The target is the acyl carrier protein of the Burkholderia cepacia complex.

Target sequence: MNRKQIIFDVVRQVSSESTHTDTHVRIAPESLLYQDLGLDSLKMVEVFVELERKLGVTMDESLILDLTTFHDLLSAFGEN

Starting minibinder sequence: SEIQNILKLVRKHRAPEVMRYAKHLFKHAIIQMSKDAGIPLDEKAFKDYVDNITADELEALTEFFLN

Backbone model:
Amino acid sequence: MNRKQIIFDVVRQVSSESTHTDTHVRIAPESLLYQDLGLDSLKMVEVFVELERKLGVTMDESLILDLTTFHDLLSAFGEN
Amino acid sequence: SEIQNILKLVRKHRAPEVMRYAKHLFKHAIIQMSKDAGIPLDEKAFKDYVDNITADELEALTEFFLN
């Protein structure tokens, strides 16, 4: 499973738990992490820690407050 | 609130990889509250203090600011 798919699956899982919605919620590069996907600071930490574990990376913790869209999250964790 | 979310995080996860995020969020929240209230805070000393406390100490400190 490639990095983009791993990131997508983690965000979808955490988002569906947060919003109590069907897993068919649309996630697009322009999706707003807080407003559209329901990822508050608690949920964002859960996403970051799980991605660090699955991808074998350690992120700068200051990034968690700087991300706005799903594209931003992909860029932070992606290879490119 | 942000403080409540930080408390939930610290209670749920005690692992160092989670604690670094919890400490960062806590430092940011308290510094912002200090600025909003116009109360001077030695930000460097505060950041250094928070960076060196245990999870139990962070939980207690977070509870103090919630109540």
């Amino acid at each position: 499973m490639n990095r983009k798919q791993i990131i997508f699956d983690v965000v979808r899982q955490v988002s569906s738990e947060s919003t109590h919605t069907d897993t068919h919620v649309r996630i697009a590069p322009e999706s707003l992490l807080y407003q559209d996907l329901g990822l508050d600071s608690l949920k964002m930490v859960e996403v970051f820690v799980e991605l660090e574990r699955k991808l074998g990376v350690t992120m700068d913790e200051s990034l968690i407050l700087d991300l706005t869209t799903f594209h931003d999250l992909l860029s932070a964790f992606g290879e490119n | 609130s942000e403080i409540q979310n930080i408390l939930k995080l610290v209670r749920k996860h005690r692992a160092p990889e989670v604690m670094r995020y919890a400490k960062h969020l806590f430092k940011h929240a308290i510094i912002q509250m200090s600025k909003d209230a116009g109360i001077p805070l030695d930000e460097k000393a505060f950041k250094d203090y928070v960076d060196n406390i245990t999870a139990d100490e962070l939980e207690a400190l977070t509870e103090f600011f919630l109540n």

All structures and binding outcomes here are computed predictions, not laboratory measurements.

The first trial is Y21L, in the binder's second helix. The tyrosine lies against target residues V45, F48, V49, E52, E61 and I64, and hydrogen bonds to E52. Predicted affinity decreases. Leucine reaches only V45, F48 and E61, and binder V18 loses touch with target V49. The smaller side chain probably fills this site less well, and it cannot make the hydrogen bond. The starting design remains the parent sequence, the best so far and the basis for the next trial.

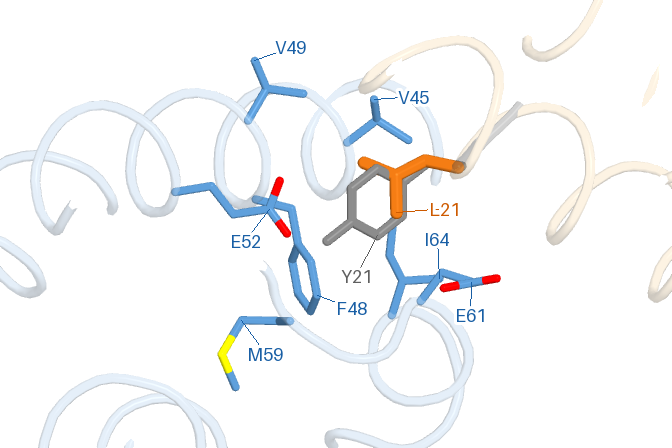
Y21L near target V45, F48, V49 and E52, with the old side chain in gray, the new one in orange and target residues in blue. Throughout, dashed lines are the polar contacts of just the one model drawn; the discussion ignores those that don't recur across predictions.

L9F+L25E changes a first-helix leucine that touches target L42 and V45, and a second-helix leucine that touches target L65. The modelled interaction gets much weaker, and the binder can no longer be placed reliably. A bulkier ring or a charge beside nonpolar surface could each be responsible.

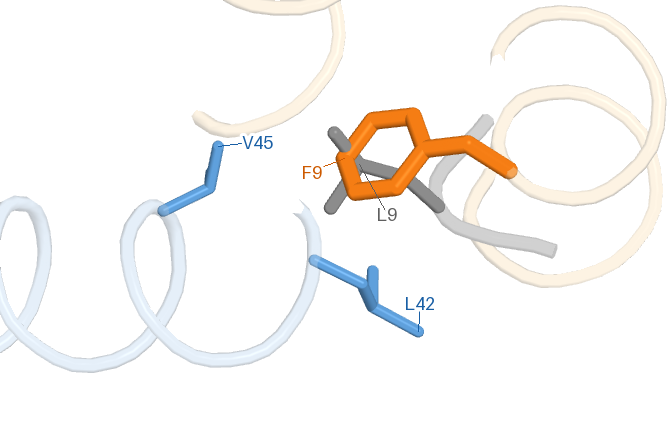
L9F beside target L42 and V45.

H24V replaces a second-helix histidine resting on target E61, S62 and L65. It scores about level with the parent sequence and is not kept. Valine still meets E61 and L65 but misses S62, while binder L25 slips off target L65. Those lost contacts appear to matter little here.

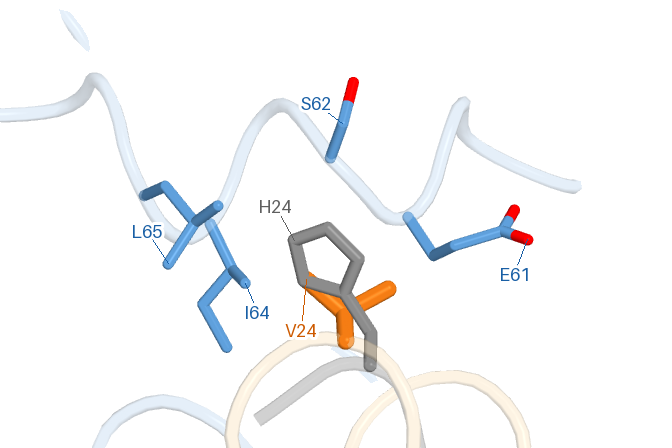
H24V with target E61, S62, I64 and L65.

Also in the second helix is V18I+R20I. The valine touches target V49, while the arginine lies against target E61, forms salt bridges with E52 and E61, and hydrogen bonds to the backbone of M59. This variant is expected to be a weaker binder. I18 keeps the V49 contact, but I20 merely rests on E61, so losing the arginine's polar interactions is the likelier cause.

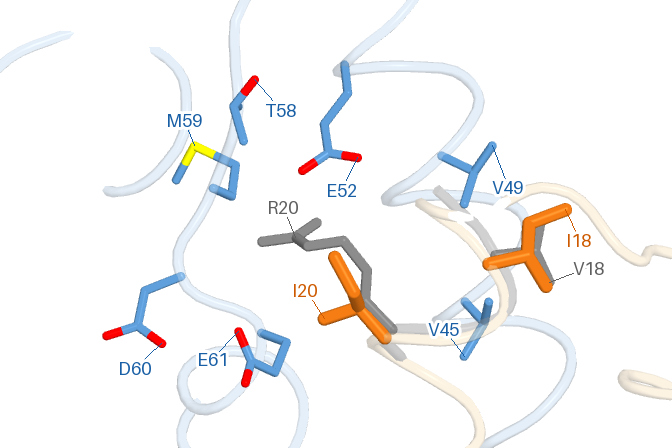
V18I+R20I among target V49, E52, M59 and E61.

H24F+K47A changes the histidine on target E61, S62 and L65, along with a third-helix lysine that has no lasting target contact. Predicted affinity is essentially unchanged, and the parent sequence stays. Phenylalanine adds target I64 to the histidine's contacts, and A47 remains unengaged. Extra nonpolar surface at position 24 seems to offer little.

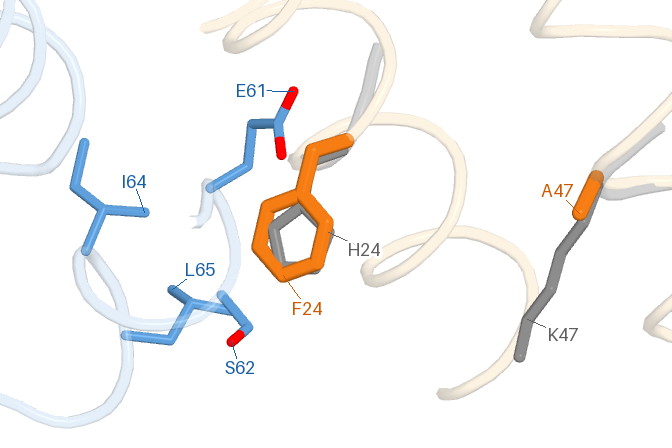
H24F+K47A, with target E61, S62, I64 and L65 drawn.

In the first helix, E2P+L9H alters a glutamate that hydrogen bonds to target S41 and the leucine on target L42 and V45. The pair scores below the parent sequence. Proline makes no stable contact, while histidine keeps the leucine's partners. The cost may come from the missing hydrogen bond, from a polar ring on a greasy patch, or both.

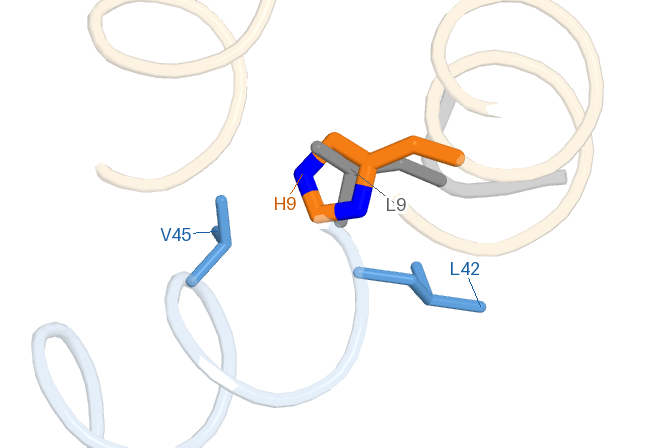
L9H next to target L42 and V45.

R20H+Y21P replaces the arginine that bridges target E52 and E61 and the tyrosine covering the patch around target F48. Predicted affinity decreases sharply, and no dependable binding arrangement emerges. Histidine is shorter than arginine and mostly uncharged, and proline tends to disrupt a helix, so either could contribute.

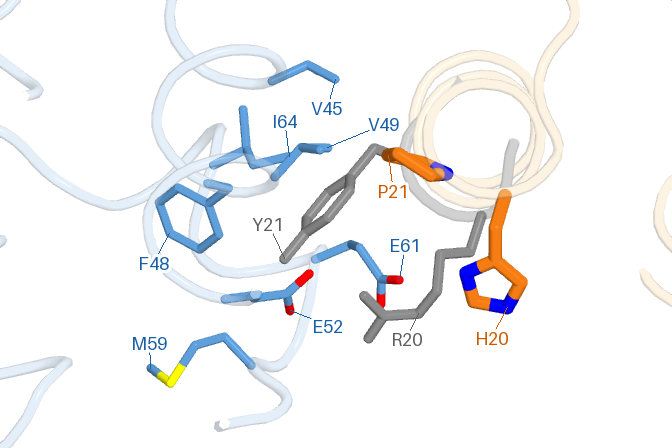
R20H+Y21P near target F48, E52, M59 and E61.

N5Q+H13Y changes a first-helix asparagine, which hydrogen bonds to target D40 and touches L42, and a loop histidine with no steady partner on the target. The modelled interaction gets stronger, and both changes enter the parent sequence. Q5 only grazes target D40, S41 and L42, whereas Y13 lies against target E46 and hydrogen bonds to it. That new link is a plausible source of the gain, though the trial does not separate the changes.

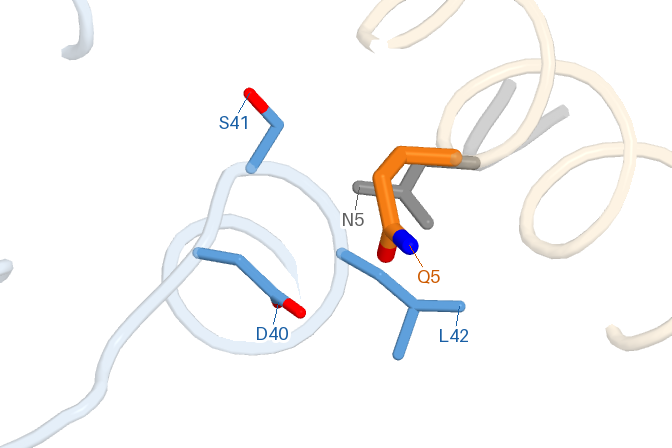
N5Q beside target D40, S41 and L42.

R20A trims away the side chain that pairs with target E52 and E61 and bonds to the M59 backbone. The variant scores far below the parent sequence. Alanine just touches E61, and binder V18 loses target V49. Because this change is made alone, it is good evidence that a long, positive side chain suits this acidic part of the target.

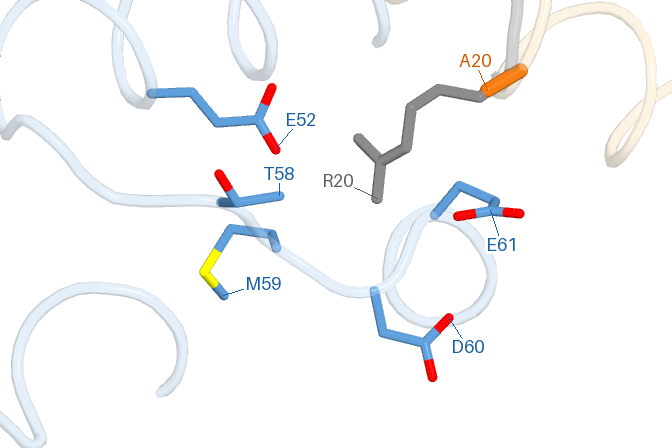
R20A with target E52, M59, D60 and E61.

Y21R+L25H exchanges the tyrosine on the patch around target V45, F48 and I64, and the leucine on target L65. The result is expected to be a much weaker binder. Its position on the target is too uncertain to read contacts from, but charged or polar groups are probably poor partners for these hydrophobic residues.

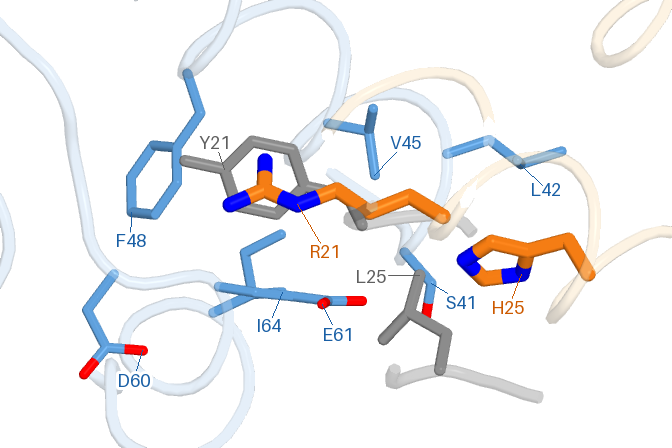
Y21R+L25H near target V45, F48, E61 and I64.

At the same positions, Y21F+L25E removes the tyrosine hydroxyl, the partner of target E52, and puts an acid in place of the leucine on target L65. Predicted affinity decreases steeply, again without a trustworthy placement. Both variants carrying L25E fare this way, which casts suspicion on the glutamate, although the effect of Y21F alone is unknown.

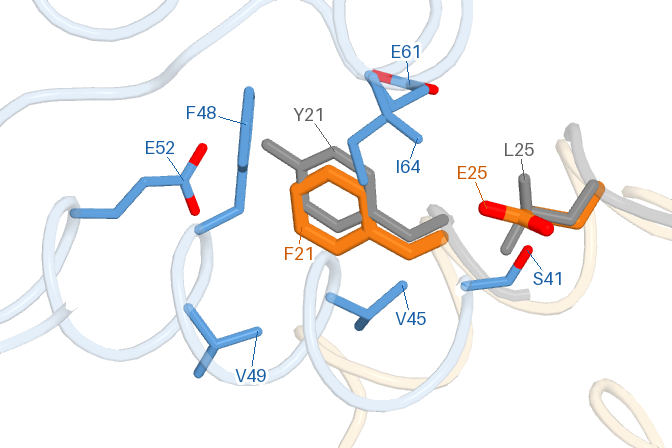
Y21F+L25E among target V45, F48, E52 and I64.

V18Y puts an aromatic ring where the binder's valine meets target V49. Predicted affinity increases, and the change is carried forward. Y18 still touches V49, and the new contacts appear elsewhere: binder Q5 with target D40, binder Y13 with target L42, and binder E17 with target V49. The larger residue may help the surrounding interface settle more snugly.

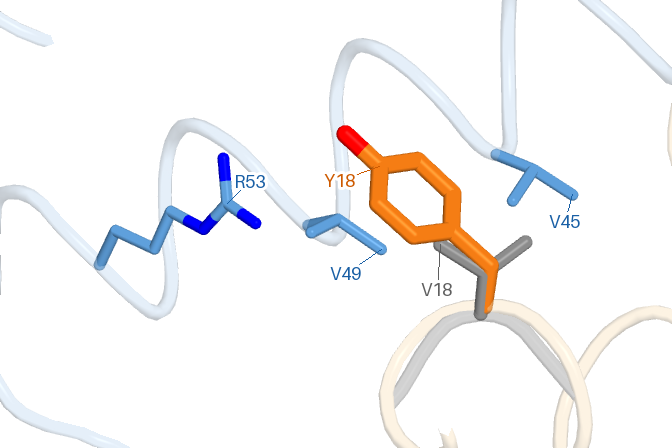
V18Y beside target V45, V49 and R53.

L9I+Y13I changes the leucine on target L42 and V45, and the loop tyrosine that touches target L42 and E46 and hydrogen bonds to the latter. The modelled interaction gets far weaker. I9 holds only L42 and I13 has no lasting contact, though binder Y18 gains target V45. Isoleucine branches close to the backbone and has no polar side-chain group, so it may fit poorly at either site.

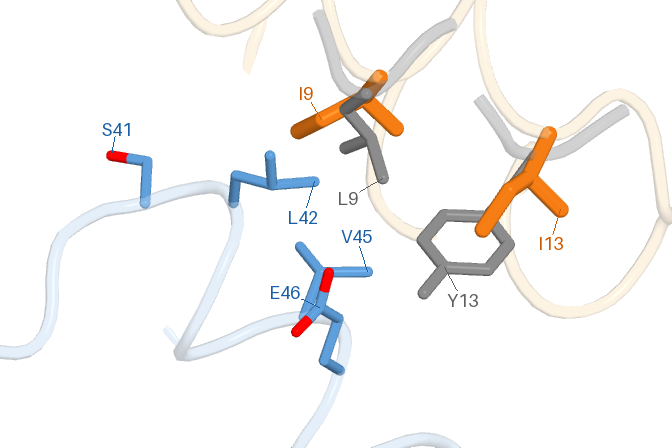
L9I+Y13I with target L42, V45 and E46.

Y18E+Y21I replaces the tyrosine on target V49 and the one spanning the patch around target F48. This design scores far below the parent sequence. E18 still meets V49, but I21 reaches only target V45, F48 and E61. Binder Y13 shifts from target L42 toward V45 and V49, and the hydrogen bonds from binder Y13 to target E46 and binder E2 to target S41 disappear. Losing both rings seems to disturb how the whole binder sits.

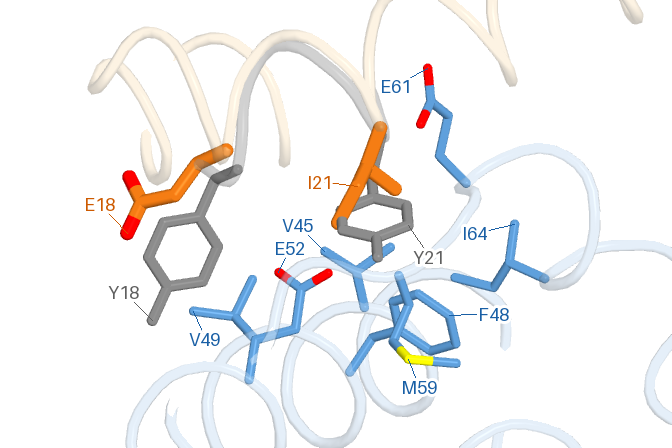
Y18E+Y21I near target V45, F48, V49 and E61.

R20E+H28G reverses the charge facing target E52 and E61, and removes a second-helix histidine that touches target L65. A large decrease in predicted affinity follows. The salt bridges and the bond to the target's M59 backbone are gone, E20 sits near the negative E61, and G28 makes no steady contact, while binder Y18 picks up target V45. Lost charge pairing and repulsion probably hurt, and glycine may also loosen the helix.

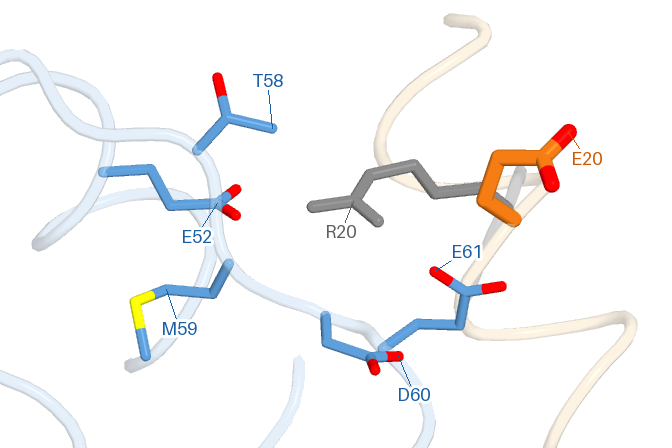
R20E facing target E52, M59, D60 and E61.

Y13H restores the original loop residue in place of the tyrosine on target L42 and E46. The modelled interaction is about as strong as before, so Y13 stays. Histidine loses L42 but now touches and hydrogen bonds to E46. Binder Y18 also reaches E46, and binder K12 comes close to the similarly charged target K43. In this setting, either hydrogen-bonding ring appears adequate.

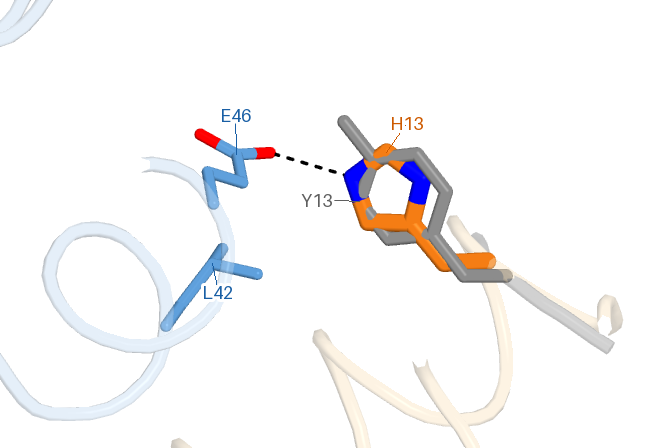
Y13H beside target L42 and E46.

H28D swaps the histidine on target L65 for an aspartate. Predicted affinity holds roughly steady, and the change is not adopted. Aspartate touches L65 as well, suggesting that this position has no particular need for a ring.

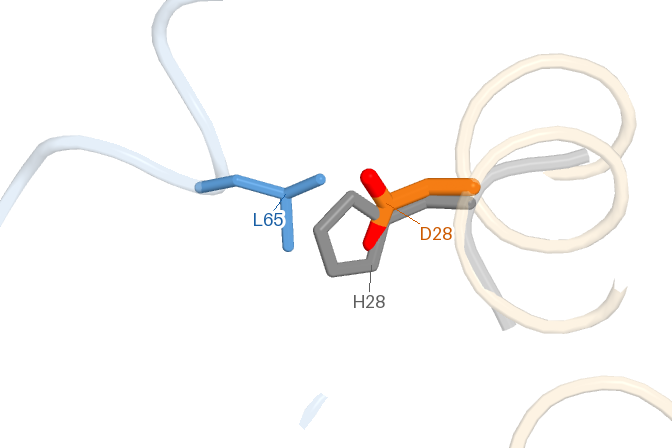
H28D next to target L65.

Q5I+Y21L changes the glutamine on target D40 and the tyrosine that covers the F48 patch and bonds to target E52. It scores about the same as the parent sequence, which is retained. I5 touches target D40, S41 and L42. L21 meets target V45, F48, E61 and I64 but not V49 or E52, and binder Y18 extends to V45. Since Y21L alone lowers predicted affinity in the starting design, I5 or the changes adopted since then may be compensating.

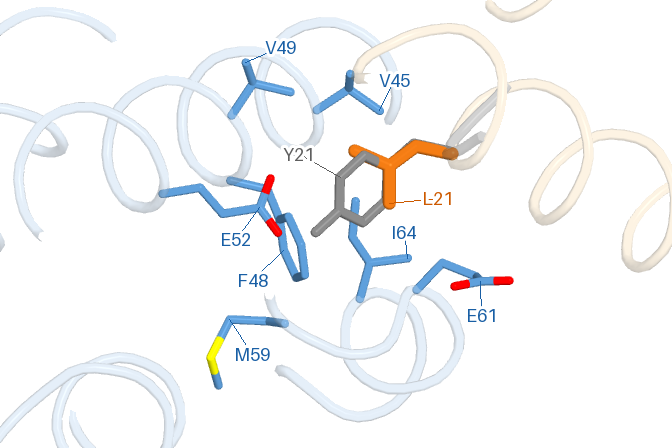
Y21L among target V45, F48, E61 and I64.

M19I+S34A alters two second-helix residues with no persistent target contact. Predicted affinity barely moves, and neither change is kept. The new side chains do not engage the target either, which probably explains the indifference.

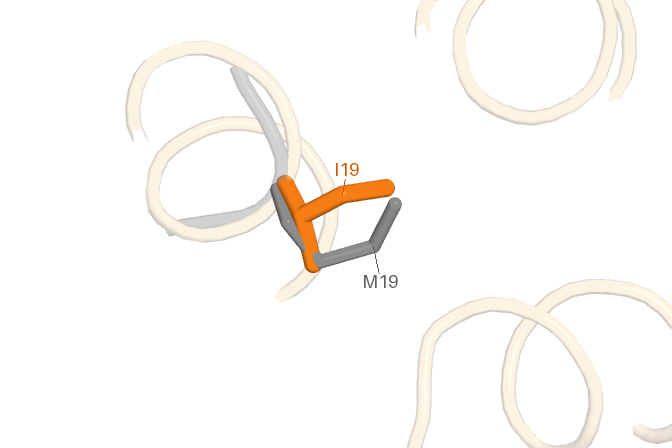
M19I, with no target residue near enough to be drawn.

The best design overall carries N5Q+H13Y+V18Y. It is expected to be a much stronger binder than the starting design, and its interface is predicted with confidence.

Final sequence: SEIQQILKLVRKYRAPEYMRYAKHLFKHAIIQMSKDAGIPLDEKAFKDYVDNITADELEALTEFFLN

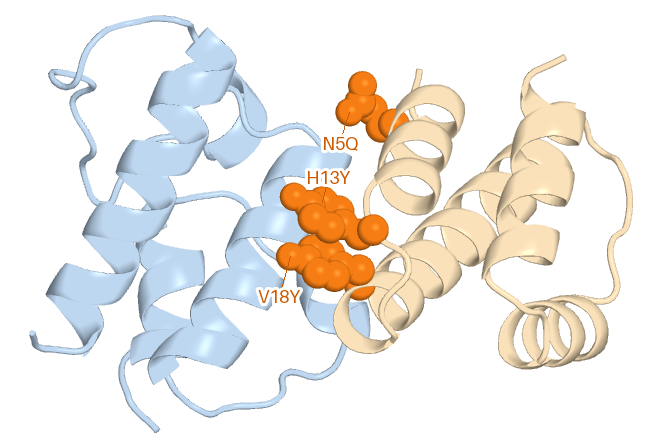
The final complex, with the target in pale blue, the binder in pale orange and side chains that differ from the start as orange spheres.

The predictions favor a binder that covers the target's hydrophobic surface at L42, V45, F48, V49 and I64 while pairing with the acids around it. The clearest preference is for arginine at binder position 20, reaching target E52, E61 and the M59 backbone. Tyrosine at 21 combines broad nonpolar contact with a hydrogen bond to target E52, though leucine is tolerated in one combination. At 18, tyrosine is favored over valine beside target V49.

Around that core, the models favor a hydrogen-bonding ring at binder position 13, facing target E46, and leucines at 9 and 25, although those leucines are only ever changed alongside other residues. The final model also has salt bridges from binder K12 to target E46 and binder E17 to target R53, whose value is untested. Binder positions 24 and 28 accept some variety, and the changes at 19, 34 and 47 bring no evident gain.

The predictions argue against removing or reversing the charge at binder position 20. With less certainty, because the evidence comes from paired changes, they also disfavor proline or arginine at 21, polar residues at 25, and giving up the rings at 18 and 21 together.